The starting design is a 67-residue minibinder that rests against a helical face of a DUF2442 domain-containing protein from Bifidobacterium. All structures and binding effects described here are inferred by computation, not observed.

The target sequence is MPDISLNCTRLDSNVIEIEFDDGLLHYRLNLSSNAAHTLLTLIDSVLKEPSANKLERIEDLRFDVWDDGGNRYGIRVSNHGASITGRVSAIELDTFADKLEQFEFGVQTGVGLSKPEE

The starting design is SEEERRERLRATIFALLLAYPIAKRKKSYGLPGAAAIVEFLEEVLEPLIEESGEPQLRAFFDIFRAQ

Predicted starting complex, target first:
Amino acid sequence: MPDISLNCTRLDSNVIEIEFDDGLLHYRLNLSSNAAHTLLTLIDSVLKEPSANKLERIEDLRFDVWDDGGNRYGIRVSNHGASITGRVSAIELDTFADKLEQFEFGVQTGVGLSKPEE
Amino acid sequence: SEEERRERLRATIFALLLAYPIAKRKKSYGLPGAAAIVEFLEEVLEPLIEESGEPQLRAFFDIFRAQ
Repeated sequence: MPDISLNCTRLDSNVIEIEFDDGLLHYRLNLSSNAAHTLLTLIDSVLKEPSANKLERIEDLRFDVWDDGGNRYGIRVSNHGASITGRVSAIELDTFADKLEQFEFGVQTGVGLSKPEE
Repeated sequence: SEEERRERLRATIFALLLAYPIAKRKKSYGLPGAAAIVEFLEEVLEPLIEESGEPQLRAFFDIFRAQ
């Protein structure tokens, strides 16, 4: 299971782009604010519980997040015919959750934090 | 000017309001020091929001506090 990079970029007031990069493949998907909230809740629940393994369906995708031991977390995103699976540090996962929360804050308050381009 | 002072106050409140739900989430993990940060932010935000007199800022704080 490869180590992956997680990133996200706000595309507009209500849409965030999520990127998974394992060094060979880039997987990008767009989430609505509701979908991003569900993903944040899923990640939060795994970060709270030792040895957790959580699954959620978000739109037409399946997200699996689990505690992989050694302060590492596994992530899998899948649909009917394809999946990407990788591992991140606890720090990277927590940083990604903070970015989802910053996006949610912007949606709730109308405050833009940054332009998505560049 | 009074307009500049109000703009700085509003910007300060929004910066603290962004930090507040993040701190509450980290408190829910049991991270050391997060509870103290949450208490600090609640103590600081209350008088600043009152000084602003903006009901929308009060509403945001009430929503985040209830989470």

The binder's first helix makes most of the contact. Its Phe14, Leu17 and Leu18 gather around the target's Phe105, and Ile22 lies against the target's Glu101. Binder Arg25 forms salt bridges with the target's Asp94, Asp98 and Glu101, and Lys26 shares the two aspartates. Binder Tyr29 covers the target's Asp44, Leu47 and Lys48. From the third helix, Phe60 meets the target's Gln108 and Thr109, and Phe64 meets Phe105. Each step mutates the working design, meaning the best binder so far.

What happens when the first step changes phenylalanine 14 to tyrosine, leucine 17 to tyrosine and phenylalanine 64 to valine?

The result is a poorer predicted binder, with no reliable placement on the target. All three original side chains touch the target's Phe105. Adding polar bulk on one side of that ring while shrinking a side chain on another may spoil the fit. The starting design stays.

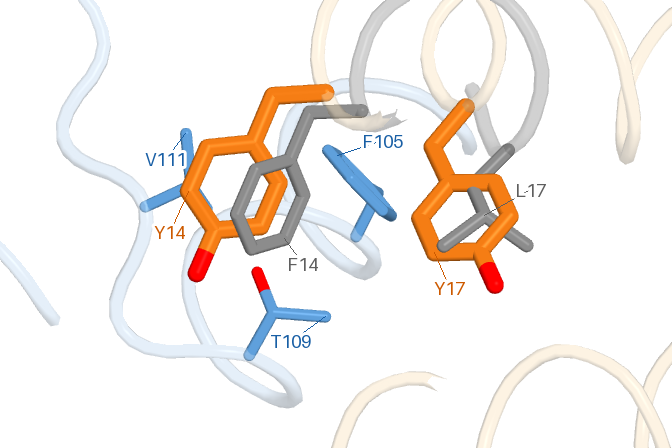
Phenylalanine 14 to tyrosine and leucine 17 to tyrosine beside target Phe105, Thr109 and Val111, with old side chains gray, new ones orange and target residues blue. In every panel, a dashed line is a polar contact in that particular model; the text follows the consensus of the predictions, so the two can differ.

How does the design respond to phenylalanine 14 to leucine with proline 21 to arginine?

It is a far better predicted binder, and this becomes the working design. Leu14 keeps the target's Phe105 and Val111, though not Thr109. Pro21 only grazes the target's Glu101, whereas Arg21 forms salt bridges with Glu101 and Glu104 and a hydrogen bond to Gln108. A long cationic side chain suits this acidic surface, and removing proline may also steady the helix, although neither mutation is tested alone.

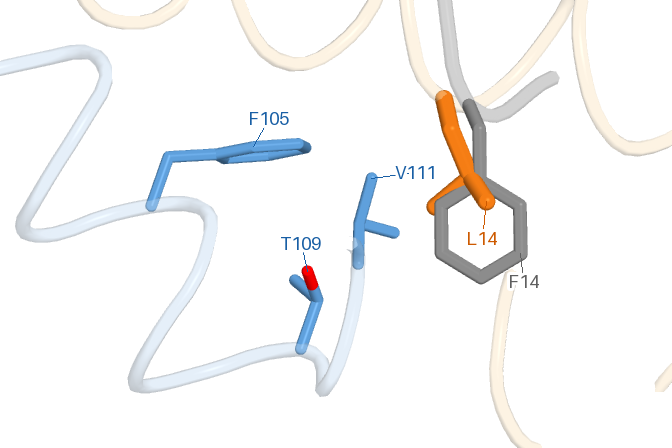
Phenylalanine 14 to leucine near target Phe105, Thr109 and Val111.

What about alanine 15 to glutamate and arginine 21 to leucine?

This pair gives a poorer predicted binder and is dropped. Position 15 has no stable contact with the target either way. Leu21 touches the target's Phe105 but gives up arginine's salt bridges and hydrogen bond, which is the likelier cost.

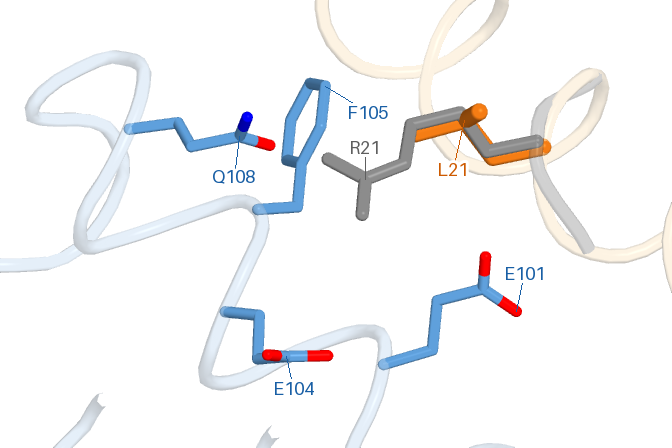
Arginine 21 to leucine among target Glu101, Glu104, Phe105 and Gln108.

What comes of leucine 31 to tyrosine, phenylalanine 60 to tryptophan and phenylalanine 64 to tyrosine?

A better predicted binder emerges, and all three mutations carry forward. In a binder loop, Tyr31 reaches the target's Asp94 and hydrogen-bonds to it, where leucine has no lasting contact. Trp60 spans the target's Gln108 as well as Thr109. Tyr64 stays on Phe105 and adds a hydrogen bond to Gln108. Binder Tyr29 also moves its hydrogen bond from target Asp94 to Asp44. Aromatics with polar groups plausibly suit these partly polar margins.

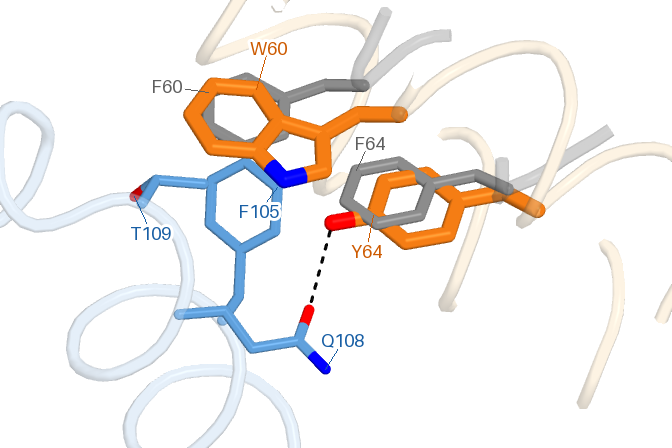
Phenylalanine 64 to tyrosine and phenylalanine 60 to tryptophan beside target Phe105, Gln108 and Thr109.

Where do leucine 18 to arginine and isoleucine 22 to arginine lead?

They yield a far poorer predicted binder that finds no dependable pose, so the working design stands. Leu18 normally sits against the target's Gln102 and Phe105, and Ile22 against Glu101. Despite the acids nearby, these closely packed positions may lack the room or water exposure that arginines need.

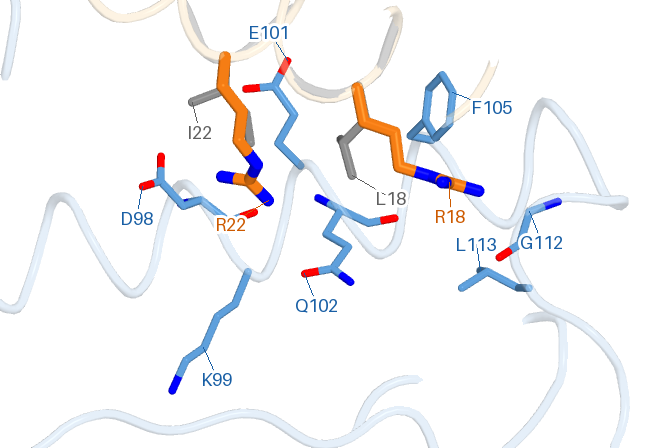
Leucine 18 to arginine and isoleucine 22 to arginine, overlaid on the earlier pose near target Asp98, Glu101, Gln102 and Phe105.

Suppose the step is arginine 21 to serine, arginine 25 to lysine and tyrosine 31 to phenylalanine?

The variant is a far poorer predicted binder and is discarded. Its placement is uncertain, so only the old contacts offer clues. Serine is uncharged and too short to replace Arg21 at the target's glutamates. Lysine keeps the charge of Arg25 but lacks its broad guanidinium group, and phenylalanine has no hydroxyl for the target's Asp94.

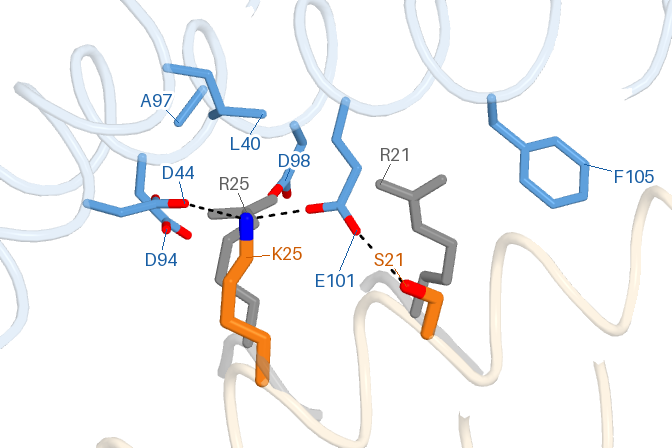
Arginine 25 to lysine and arginine 21 to serine near target Asp94, Asp98, Glu101 and Phe105.

How do leucine 18 to valine, arginine 21 to lysine and tyrosine 64 to valine fare?

Together they make a far poorer predicted binder, and none is kept. Val18 retains leucine's partners. Lys21 still pairs with the target's Glu101 but misses Glu104 and Gln108, while Val64 falls away from the target. Binder Ile22 picks up the target's Gln102, evidently too little to compensate. Positive charge alone may not replace arginine's ability to engage several neighbors.

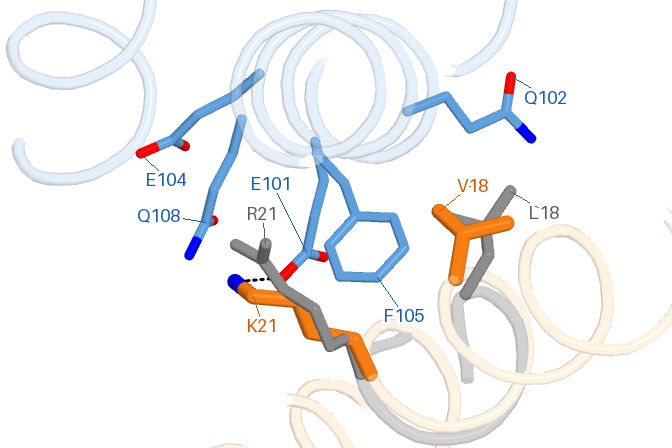
Arginine 21 to lysine and leucine 18 to valine beside target Glu101, Gln102, Glu104, Phe105 and Gln108.

What follows from leucine 14 to valine, arginine 21 to asparagine and arginine 25 to leucine?

This too is a far poorer predicted binder, left behind without a trustworthy pose. The step removes both arginines facing the target's acids and shortens the side chain that by now touches its Phe105, Thr109 and Val111. Lost charge pairing is a plausible cause.

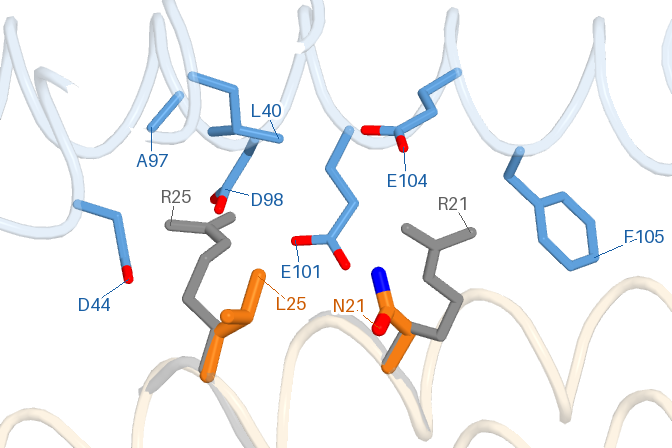
Arginine 25 to leucine and arginine 21 to asparagine, superimposed on the earlier pose near target Asp98, Glu101 and Glu104.

What is the effect of leucine 14 to phenylalanine, isoleucine 22 to phenylalanine and lysine 26 to arginine?

The variant is a comparable predicted binder, so the working design is unchanged. Phe14 touches the same target residues as leucine, Phe22 adds Asp98 to Glu101, and Arg26 keeps the salt bridges to Asp94 and Asp98. Some packing on the target's Asp44 and Asp94 disappears. Tolerance of Phe14 here hints that the earlier gain owes more to Arg21 than to Leu14.

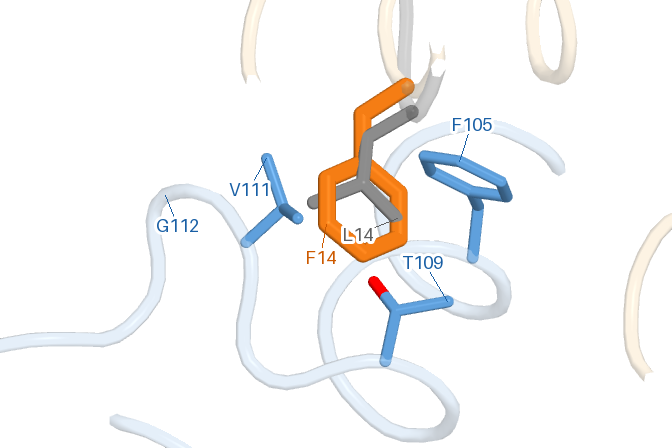
Leucine 14 to phenylalanine by target Phe105, Thr109 and Val111.

And arginine 21 to serine, arginine 25 to tyrosine and tyrosine 29 to phenylalanine?

The outcome is a far poorer predicted binder with no settled position, and it is not adopted. Neither serine nor tyrosine can replace the arginines' salt bridges, and phenylalanine cannot make Tyr29's hydrogen bond to the target's Asp44. Their separate costs are unknown.

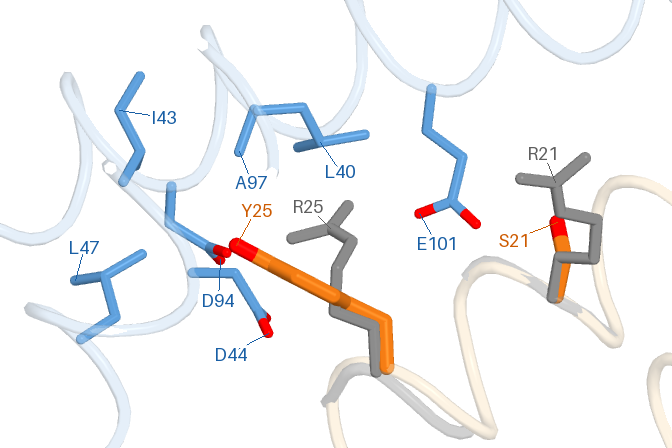
Arginine 25 to tyrosine and arginine 21 to serine, placed on the earlier pose near target Asp44, Asp94, Ala97 and Glu101.

What do leucine 17 to alanine, isoleucine 22 to leucine and tyrosine 29 to leucine do?

They give an about equally good predicted binder, which does not displace the working design. Ala17 still touches the target's Phe105, and Leu22 covers Asp98 and Glu101. Leu29 holds the target's Leu47 and Lys48 but releases Asp44. Binder Arg25 shifts a salt bridge from Glu101 to that aspartate, and some packing on target Asp94 goes. Tyr29's hydrogen bond seems dispensable in this combination.

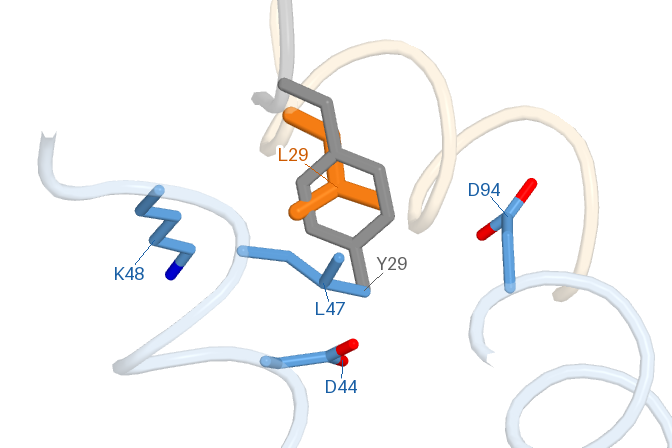
Tyrosine 29 to leucine near target Asp44, Leu47 and Lys48.

How does a step of arginine 10 to tyrosine, tyrosine 29 to methionine and tyrosine 64 to methionine turn out?

It produces a poorer predicted binder and is set aside. Position 10 stays off the interface. Both methionines preserve the tyrosines' packing but lose their hydrogen bonds, to the target's Asp44 and Gln108 respectively, and binder Arg25 again trades Glu101 for Asp44. Since the previous step tolerates similar losses around position 29, suspicion falls on position 64.

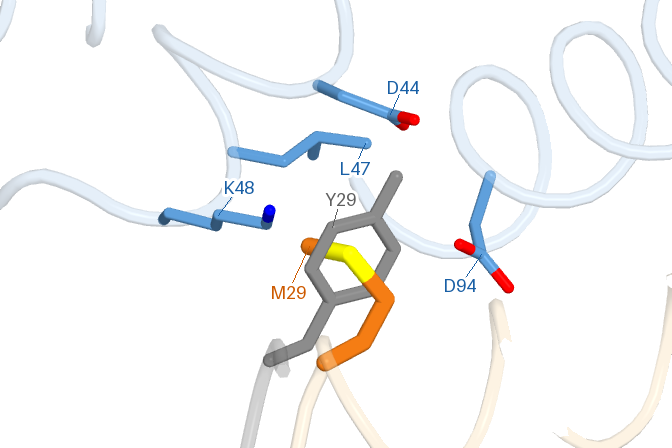
Tyrosine 29 to methionine near target Asp44, Leu47 and Lys48.

What changes with isoleucine 22 to glutamine, isoleucine 63 to glutamine and arginine 65 to lysine?

The design is now a better predicted binder, and all three mutations join the working design. Gln22 keeps the contact with the target's Glu101, adds Asp98 and hydrogen-bonds to that aspartate's backbone. Gln63 hydrogen-bonds to the target's Gln108, where isoleucine has no steady partner. Position 65 remains uninvolved. Elsewhere, binder Ser28 meets target Lys48, while Tyr31 loses its hydrogen bond and Arg21 leaves target Phe105. Neutral amides appear well matched to these polar surroundings.

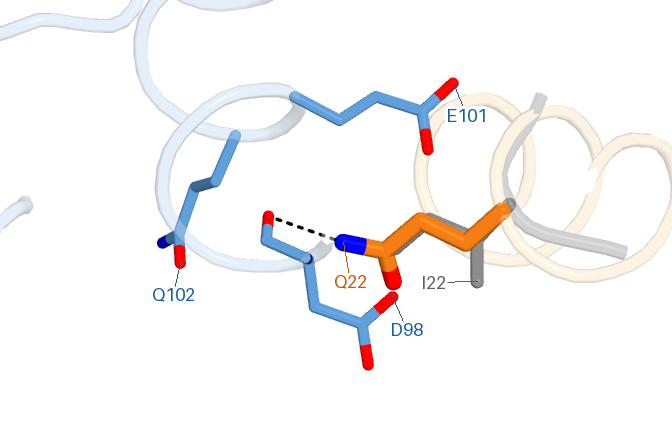
Isoleucine 22 to glutamine beside target Asp98, Glu101 and Gln102.

What if leucine 18, arginine 21 and tryptophan 60 each change to methionine?

That makes a far poorer predicted binder, and the working design holds. Met18 keeps leucine's contacts. Met21 lies on the target's Glu101 and Phe105 without salt bridges, and Met60 exchanges Gln108 for Phe105. The hydrogen bonds from binder positions 21 and 63 to target Gln108 vanish, along with some nearby packing. Nonpolar contact apparently cannot replace this polar network.

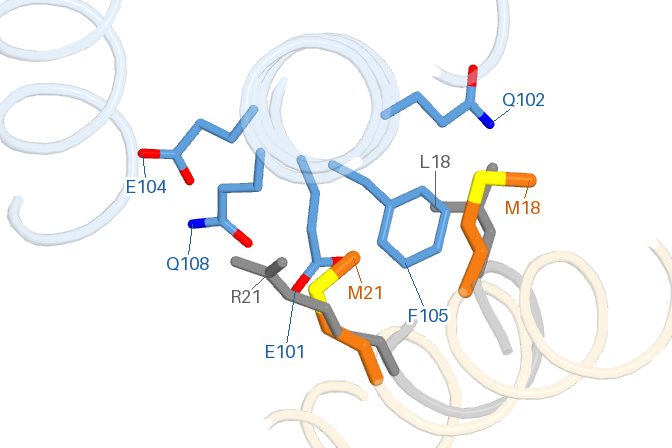
Arginine 21 to methionine and leucine 18 to methionine among target Glu101, Gln102, Glu104, Phe105 and Gln108.

How do tryptophan 60 to leucine and tyrosine 64 to phenylalanine compare?

The pair gives a poorer predicted binder and goes no further. Leu60 only brushes the target's Gln108 and Thr109, while Phe64 keeps Phe105 but loses Gln108. Binder Gln63 also lets go of Gln108, and Ser28 of the target's Lys48. Tryptophan's breadth and tyrosine's hydroxyl may both help secure this edge.

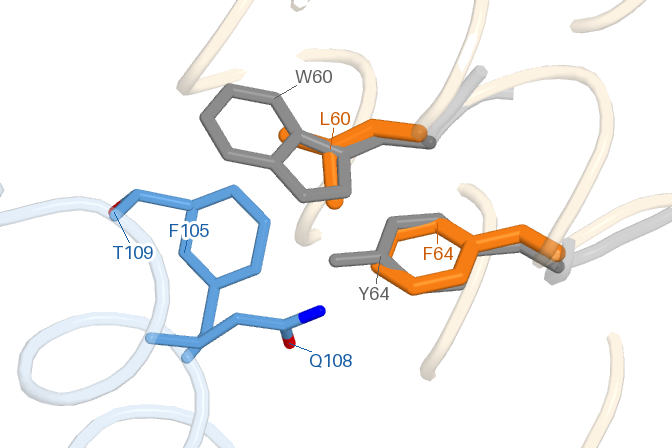
Tyrosine 64 to phenylalanine and tryptophan 60 to leucine by target Phe105, Gln108 and Thr109.

What results from leucine 14 to valine, tyrosine 31 to glutamate and tyrosine 64 to lysine?

The variant is a far poorer predicted binder with no clear docking position, and it is dropped. Glutamate would bring negative charge toward the target's Asp94, where Tyr31 rests. Valine and lysine would probably leave the target's Phe105 less well covered than Leu14 and Tyr64 do.

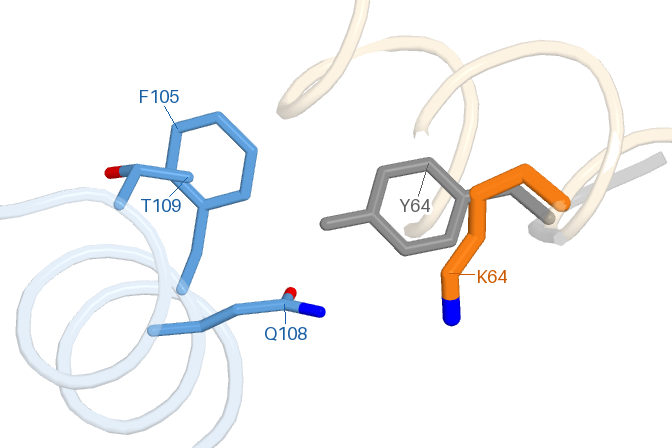
Tyrosine 64 to lysine, overlaid on the earlier pose beside target Phe105, Gln108 and Thr109.

What about arginine 25 to leucine, serine 28 to lysine and tyrosine 64 to lysine?

These also give a far poorer predicted binder, lacking a credible pose, and are not retained. Leucine cannot replace Arg25's salt bridges to the target's Asp94, Asp98 and Glu101. Lys28 could repel the target's Lys48, which serine touches, and Lys64 removes the ring against Phe105.

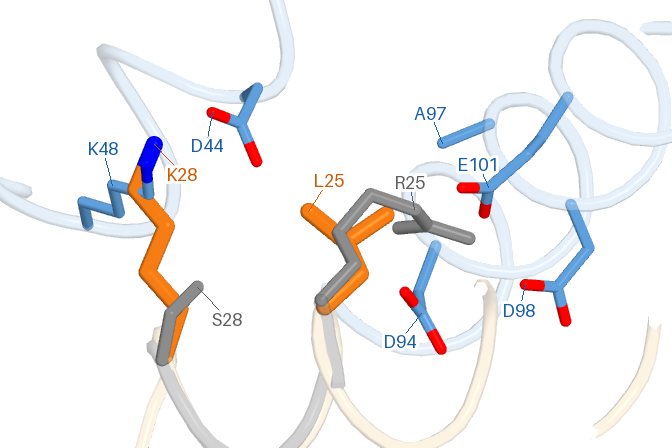
Arginine 25 to leucine and serine 28 to lysine, superimposed on the earlier pose near target Lys48, Asp94, Asp98 and Glu101.

How does the design take leucine 17 to lysine with arginine 21 to isoleucine?

It becomes a far poorer predicted binder whose placement is unresolved, so the working design remains. Lysine would put a charge where leucine meets the target's nonpolar Phe105, while isoleucine removes the charge facing Glu101 and Glu104. Either mismatch could contribute.

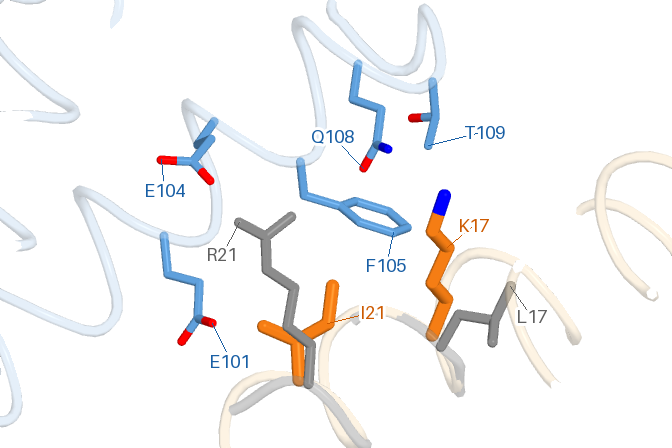
Leucine 17 to lysine and arginine 21 to isoleucine, placed on the earlier pose near target Glu101, Glu104, Phe105 and Gln108.

The best design overall carries Leu14, Arg21, Gln22, Tyr31, Trp60, Gln63, Tyr64 and Lys65. It is a far better predicted binder than the start, with a confidently modelled interface.

Its sequence is SEEERRERLRATILALLLAYRQAKRKKSYGYPGAAAIVEFLEEVLEPLIEESGEPQLRAWFDQYKAQ

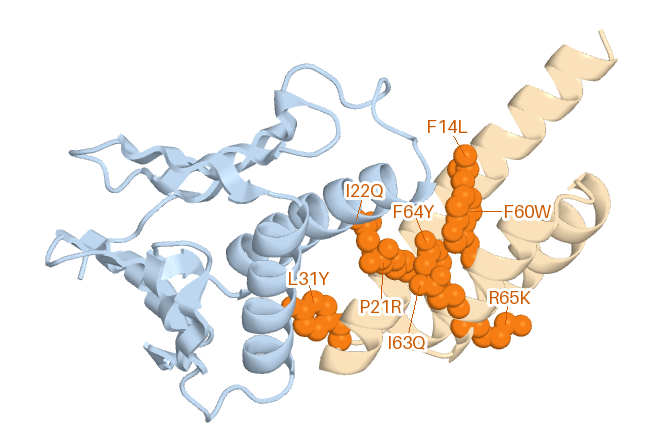
The whole final complex, with the target pale blue, the binder pale orange and side chains that differ from the start as orange spheres.

What, then, does this target want from a binder?

Although mutations are only tested in groups, the predictions consistently favor arginines at binder positions 21 and 25, supported by a positive residue at 26, facing the target's Asp94, Asp98, Glu101 and Glu104. Around the target's Phe105 they favor nonpolar binder side chains: leucine or phenylalanine at 14, leucine or perhaps alanine at 17, and leucine at 18. The target's Gln108 and Thr109 are best served by binder Trp60, Gln63 and Tyr64, which combine broad packing with hydrogen bonds. Binder position 22 accepts several uncharged residues, with glutamine in the best design, while 29 takes tyrosine or leucine and 31 suits tyrosine.

The predictions disfavor replacing either key arginine, even with lysine, placing charges against the target's Phe105, shrinking the aromatics at binder positions 60 and 64, and bringing like charges near the target's Asp94 or Lys48.